The target is a bacterial lytic transglycosylase.

Target sequence: MVRNETSLLNRSKYKFCFNNLWFSAILFITFFSAHYTWADIYRYVDENGTIHFTNVPTDSRYKLYIYSGHPHTKYSDSQYDHIIREVSAKYGVDTDLVRAVIKAESDFNPFVISRKGARGLMQLMPETARDMKVKNVFNPRENIEGGVKYLRRLLNMFNNNLPLTLAAYNAGENAVKEYNYKIPPYKETRDYIRKVLYYLREYKNRKALKERYR

Starting minibinder sequence: MSKEEVILRIVNMIYQLAKYLKIPFKIEFKEKDGKITVYIELDGEKFKFPFDENVLENVSEMRYDYVIRKEAEQ

In silico complex, binder last:
């Protein structure tokens, strides 16, 4: 007979209670490696007041703390404004565009590493970070400077065509060139462009509203 | 920055690393005699930091070194 019950931990995200039928099914699992989602964080506080966190809860006291890998740390959109203004002016890139790219790439979280290895506030791939002479990709100033420098290079390459620039930022400049200077038909890239342009519009609107109500 | 905000930044740093490398992690914030010590375990490897004004920088440096070392092992 095939054992087909999923690991308890694979199902634990929303549902810490099993149906009352758990008693009878029990018998038959287990050569599964534990298939934790790596996206979840579990937490408990013990009798000594020690706070425990893990992504692999081996103790029944652990309770789901963060679902789907979005720990709530308050990273303010304005936290890096002085760096963004300085670096944007240095490379001649619109400050709201830089904010929008940072928002879309990391939500202003300087510690993000993507599945493909992109790192930090502007999600620099290791090769890009090296080419832009970034020493510590998780340092906010170094990451923003490298990302803005790269963004300026792409703006020059594509004659300030923003959708093509954003496509190249996401998919690589060669992908845009190979598609005859058109946006490649990649869902991720099209979604990325849409997201950045949305945030850019929102930042422009915030500025317009402040001037109206000064 | 509040104690809670520092705790969450440490958890976020380690979580993002562990998610990327697909490894287990454990973090403990243990208070003794009015001082907090941070214990971090990454795939069985253990690290310890005092929870002082330098803790974010120290954990960030350990995290960077860990990533570089693990990527070099590919």

Every structure described here, and every gain, loss or lack of change, is a computational estimate and not a measurement.

## Design 1: positions 8, 12 and 64

Changing the binder's L to E at position 8, N to D at position 12 and Y to N at position 64 is predicted to be advantageous. In helix 1, L8 rests against target Y65, whereas E8 only grazes that area. D12 keeps the hydrogen bonds to target Y75 and N109 but loses contact with P71. In helix 2, N64 still meets target F138, without the tyrosine's bond to the K135 backbone.

These contacts do not explain the gain, and no substitution can be credited alone. All three carry forward into the running best.

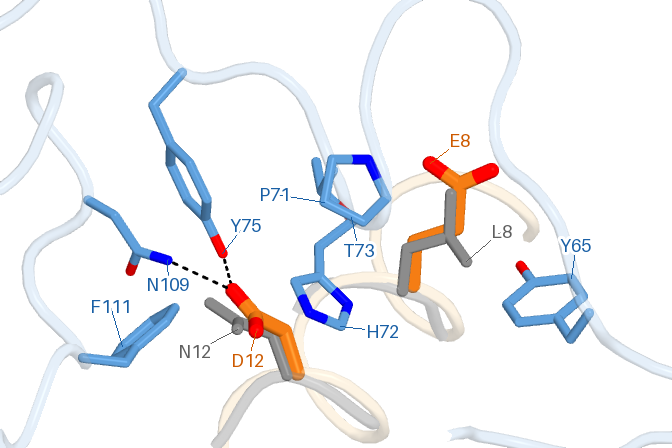
N to D at position 12 and L to E at position 8 near target Y65, Y75 and N109, with old side chains gray, new ones orange and target residues blue. Throughout, dashed lines are the polar contacts of just the one model drawn; a bond that most other predictions lack is treated as absent in the text.

## Design 2: position 28

E to L at position 28, in strand 1, is predicted to be tolerated. Both side chains lie against target H52, and leucine also reaches T50. The added contact brings no clear benefit, suggesting that this site has little preference between the charged and the hydrophobic residue. The running best keeps E28.

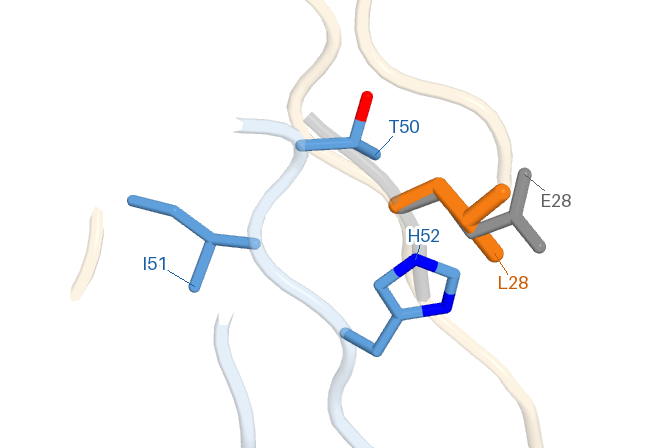
E to L at position 28, beside target T50, I51 and H52.

## Design 3: positions 8, 12 and 64

With E to R at position 8, D to Y at position 12 and N to H at position 64, computed binding goes down. R8 brings a positive charge close to target K74. Y12 leans on target Y67 and gives up the hydrogen bonds to Y75 and N109, while binder Q16 loses contact with target F111. H64 trades target F138 for K135 and V137, bonding to the K135 backbone.

Charge repulsion and the lost bonds are both plausible causes. None of the substitutions is kept.

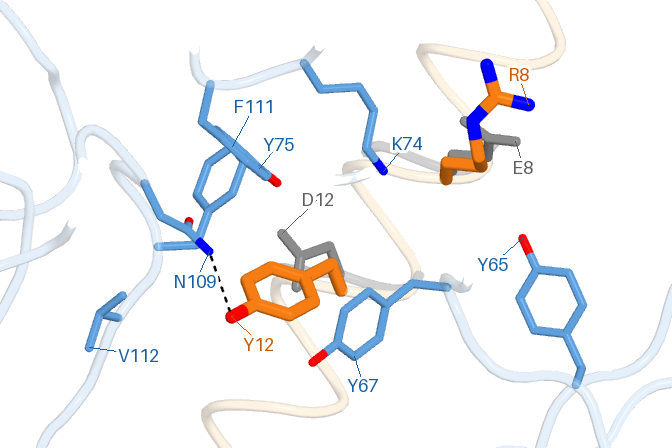
D to Y at position 12 and E to R at position 8, with target Y67, K74, Y75 and N109.

## Design 4: positions 16, 20 and 27

Combining Q to R at position 16, Y to F at position 20 and I to K at position 27 is predicted to be severely damaging. In the running best, Q16 and Y20 of helix 1 cover the target loop around F111 to G117, and the backbone of I27 pairs with target F53. The variant cannot be placed reliably on the target, so the cause remains unclear, and it is set aside.

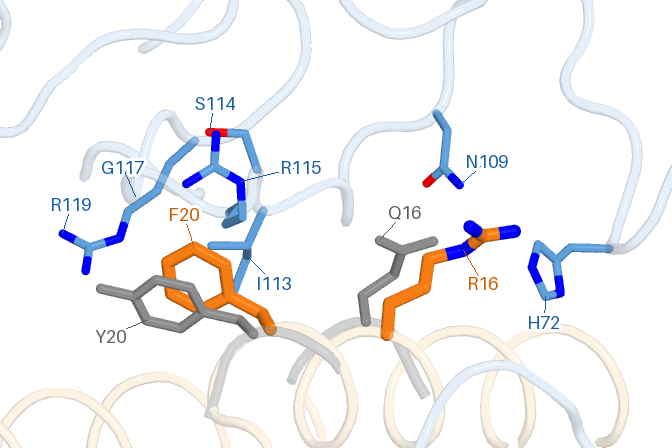
Y to F at position 20 and Q to R at position 16, laid onto the earlier design's pose near target N109, I113, R115 and G117.

## Design 5: positions 15 and 71

The design with Y to I at position 15 and E to A at position 71 underperforms in silico. Y15, in helix 1, fits against target A39 and I41 and hydrogen-bonds to the A39 backbone. Isoleucine touches target I41 and Y75 but has no hydroxyl for that bond. In helix 2, A71 exchanges a salt bridge with target R119 for contact with I113.

The binder also shifts, and its D12 loses the bond to target N109. Either missing polar anchor could be responsible, and the running best retains both.

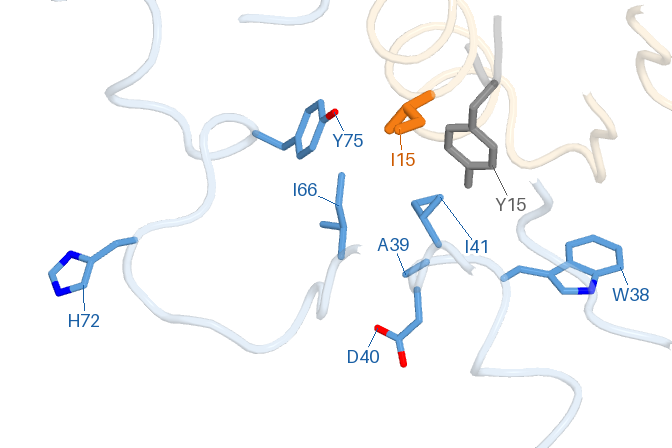
Y to I at position 15, among target A39, I41 and Y75.

## Design 6: position 22

K to G at position 22 leaves computed binding about the same. The lysine, in the loop after helix 1, lies against target W38, which glycine hardly reaches. Binder E8 meanwhile gains contact with target Y67. The lysine's contact therefore seems minor or easily offset. The running best is unchanged.

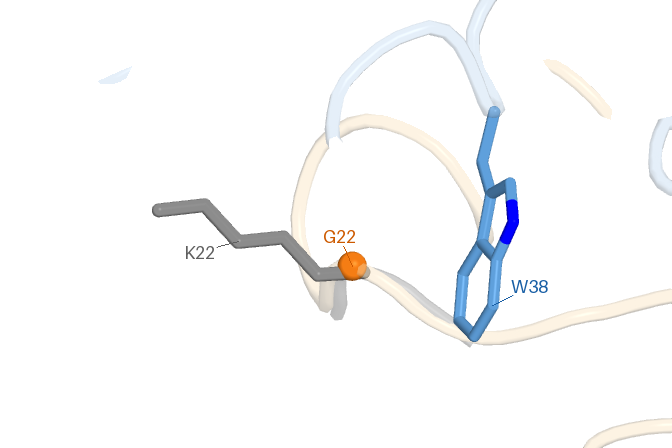
K to G at position 22, next to target W38.

## Design 7: positions 8 and 25

Together, E to S at position 8 and F to E at position 25 are predicted to destabilize the complex greatly. Position 8 makes only glancing contacts before and after. F25, in strand 1, lies across target F53, T54 and N55, with backbone hydrogen bonds to the last two. E25 loses this grip, and neighboring P24 leaves target W38.

Replacing an aromatic ring with a charge beside a hydrophobic surface is the likelier cause, though the pair does not isolate it. Neither substitution carries forward.

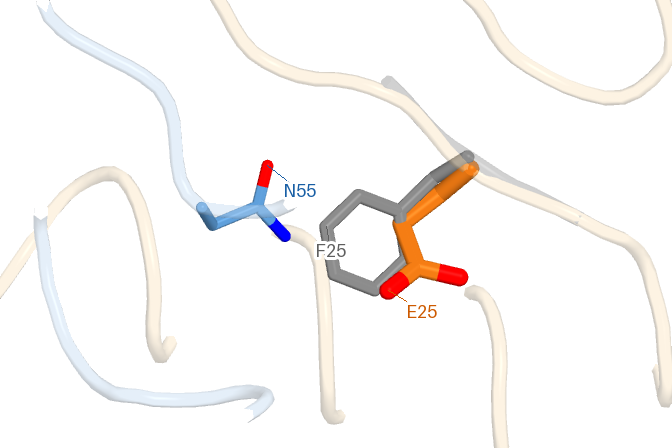
F to E at position 25 near target N55, with the old binder laid onto the new pose.

## Design 8: positions 8 and 26

E to D at position 8 with K to Q at position 26 is predicted to be neutral. Both original residues only skim the target. D8 now hydrogen-bonds to target Y65 and touches H72, while Q26, in strand 1, bonds to target T54 and Y62. Exposed hydrogen bonds often just replace bonds to water, which may be why these bring no clear gain. The running best stands.

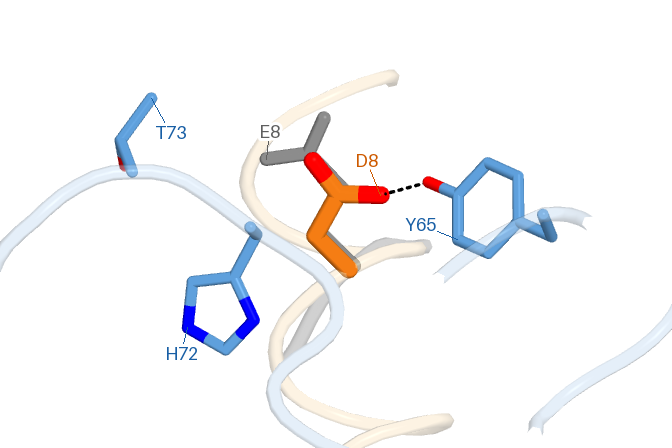
E to D at position 8, with target Y65, H72 and T73.

## Design 9: positions 9, 16 and 71

After R to Q at position 9, Q to H at position 16 and E to D at position 71, computed binding holds roughly steady. Each new residue does its predecessor's job: Q9 meets target F111, H16 covers target F111 and V112, and D71 keeps the salt bridge to target R119. These sites appear to accept alternatives that preserve their contacts. The substitutions are not adopted.

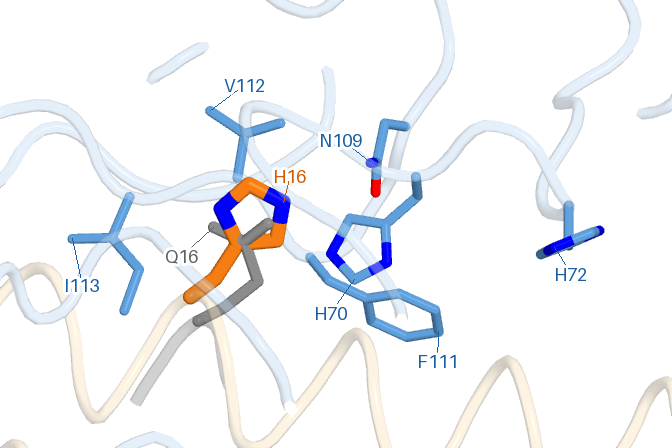
Q to H at position 16, near target F111, V112 and I113.

## Design 10: positions 23, 29 and 63

A design carrying I to F at position 23, F to V at position 29 and R to D at position 63 underperforms badly in silico. Beforehand, the backbone of loop residue I23 bonds to target N55, and R63 in helix 2 engages target F111. F29, in strand 1, pairs with the backbone of target I51 and covers I51 and F53.

Valine would offer that surface less than phenylalanine does, but with no dependable model of the new complex, this is conjecture. All three are dropped.

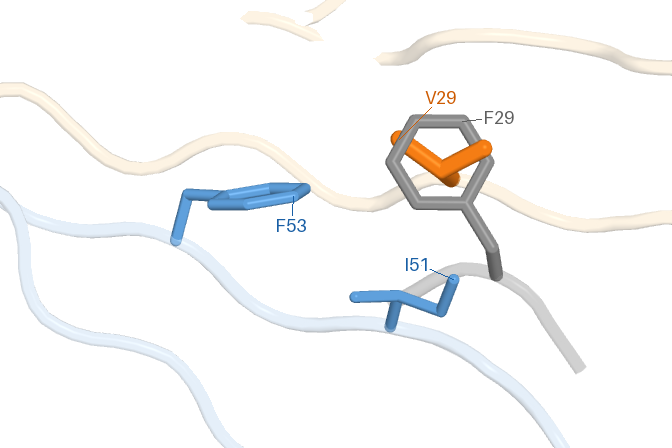
F to V at position 29, beside target I51 and F53.

## Design 11: position 22

K to W at position 22 is predicted to be tolerated. Where lysine rests on target W38, the larger tryptophan merely brushes W38 and R115. As glycine is also neutral, size seems to matter little here. The running best remains as it is.

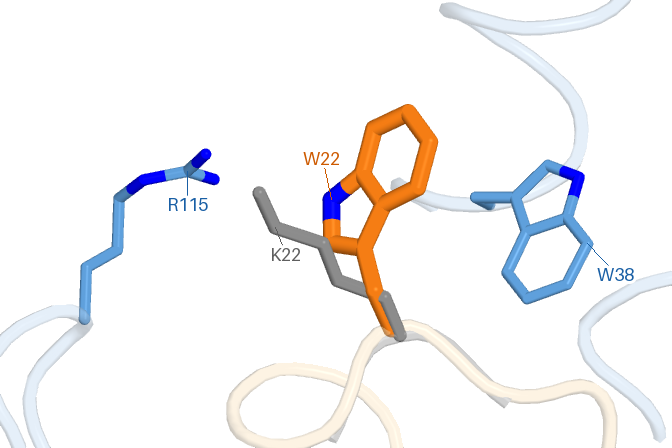
K to W at position 22, with target W38 and R115.

## Design 12: positions 22 and 67

With K to E at position 22 and V to L at position 67, computed binding goes up. E22 contacts target W38 as lysine does. In helix 2, V67 scarcely reaches target R119, whereas the longer leucine settles against target F138.

This new hydrophobic contact is an attractive explanation, although the charge reversal at position 22 may also contribute. Both substitutions enter the running best.

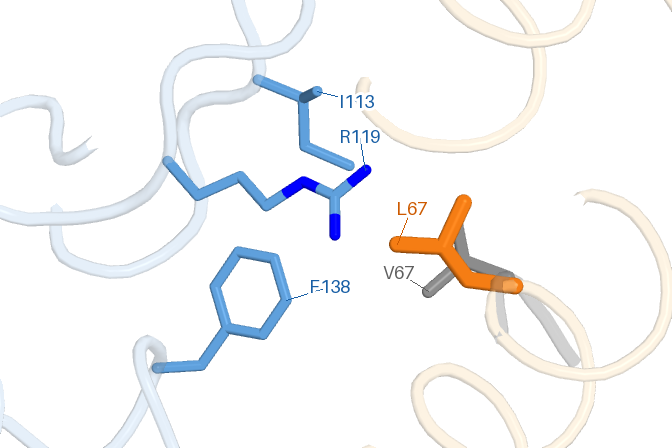
V to L at position 67, near target I113, R119 and F138.

## Design 13: positions 12 and 22

D to G at position 12 plus E to H at position 22 is predicted to be very damaging. Glycine has no side chain to bond with target Y75 and N109, and it tends to weaken helices. Binder R9 and Q16 also lose their hold on target F111, and H22 only grazes target W38.

Because position 22 accepts varied residues, the loss of D12 probably dominates, in keeping with design 3. The running best keeps D12 and E22.

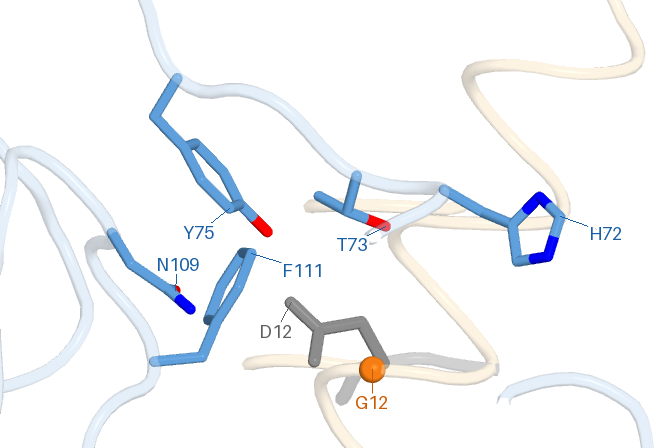
D to G at position 12, with target Y75, N109 and F111.

## Design 14: positions 16, 17 and 64

Computed binding after Q to E at position 16, L to R at position 17 and N to T at position 64 goes down sharply. In the running best, Q16 covers target F111 and V112 and bonds to the I113 backbone, L17 lightly touches target I113, and N64 bonds to target N136.

In the variant the binder moves: E16 has no consistent partner, R17 and T64 skim target E202 and Y198, and binder D12 loses its hydrogen bonds. New charges may suit the largely hydrophobic target loop poorly, but their effect cannot be separated from that of T64. Nothing is retained.

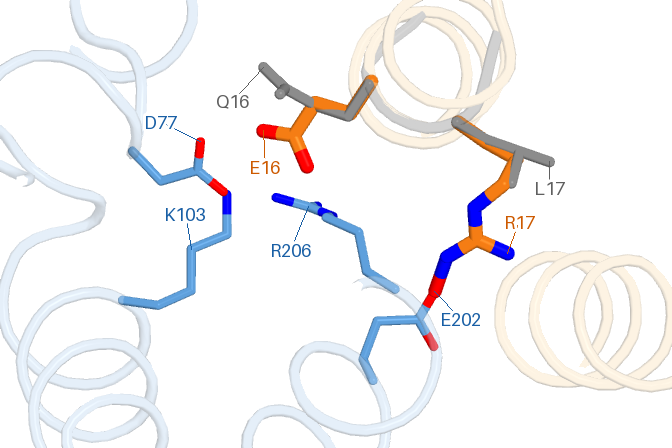
Q to E at position 16 and L to R at position 17, with the old binder laid onto the new pose near target D77, K103, E202 and R206.

## Design 15: positions 25 and 27

F to H at position 25 and I to L at position 27 are jointly predicted to destabilize the complex strongly. H25 hydrogen-bonds to target N55 but loses phenylalanine's contacts with target I41 and F53. The backbone at position 27 now pairs with target N55 instead of F53, so the strand has slipped. Binder I7 and V11 also leave target F53.

As in design 7, a more polar residue at position 25 may undo a hydrophobic anchor. Leucine also favors strands less than isoleucine does. The running best is unchanged.

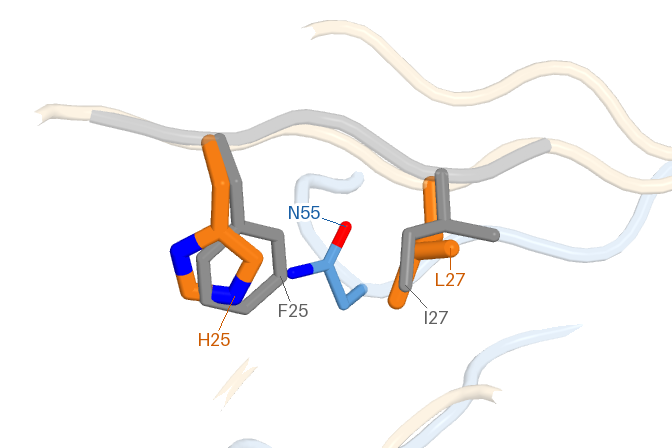
F to H at position 25 and I to L at position 27 near target N55, with the old binder laid onto the new pose.

## Design 16: position 63

R to A at position 63 outperforms the running best in silico. Arginine touches target F111 and F138 and bonds to the F111 backbone, while alanine keeps only the F138 contact. Other binder residues gain, however: L56 meets target F111, S60 bonds to target N136, and R9 bonds to target Q79.

Removing the bulky side chain may let helix 2 seat more closely, outweighing the lost bond. Size alone may not suffice, since aspartate here is part of the much poorer design 10. A63 is kept.

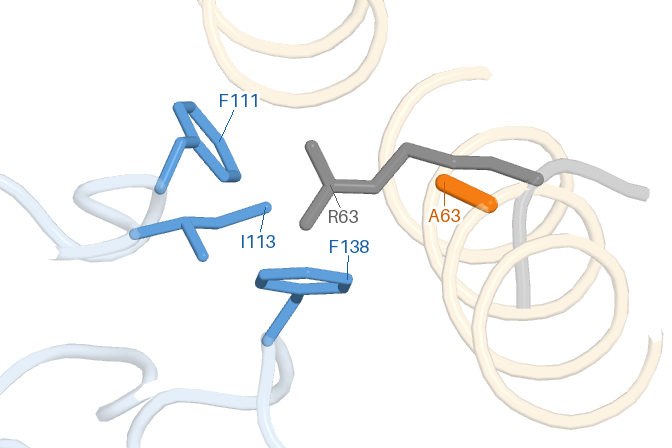
R to A at position 63, among target F111, I113 and F138.

## What the predictions favor

Design 16 is the best overall and is predicted to bind far better than the starting design. It carries the new residues E8, D12, E22, A63, N64 and L67.

Final sequence: MSKEEVIERIVDMIYQLAKYLEIPFKIEFKEKDGKITVYIELDGEKFKFPFDENVLENVSEMANDYLIRKEAEQ

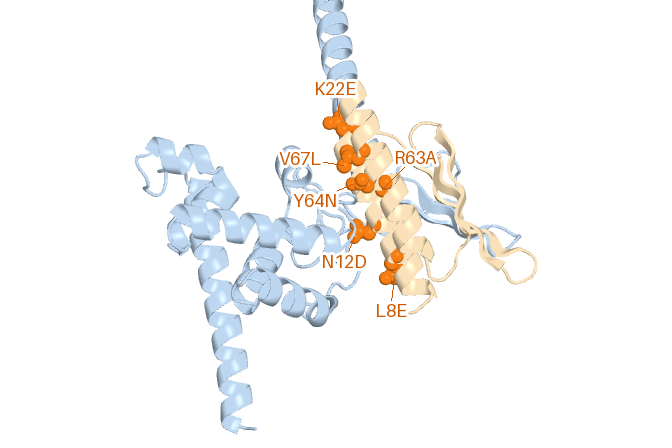
The whole final complex, with the target pale blue, the binder pale orange and side chains that differ from the start as orange spheres.

The predictions favor a binder strand that pairs with target I51 to N55. Binder F25 and F29, helped by I7 and V11, cover the hydrophobic patch of target I41, I51 and F53. In helix 1, they favor a short hydrogen-bonding residue at position 12 for target Y75 and N109, tyrosine at 15 for the target A39 backbone, and glutamine or histidine at 16 against target F111 and V112. Helix 2 does best with small A63, polar N64 and hydrophobic L67 around target F138, plus an acidic residue at 71 for target R119.

Binder positions 22, 26 and 28 appear more permissive. The models argue against polar replacements for F25, glycine or a bulky ring at 12, charges at 16 and 17, and a positive charge at 8 near target K74, although each of these warnings rests on substitutions made in combination.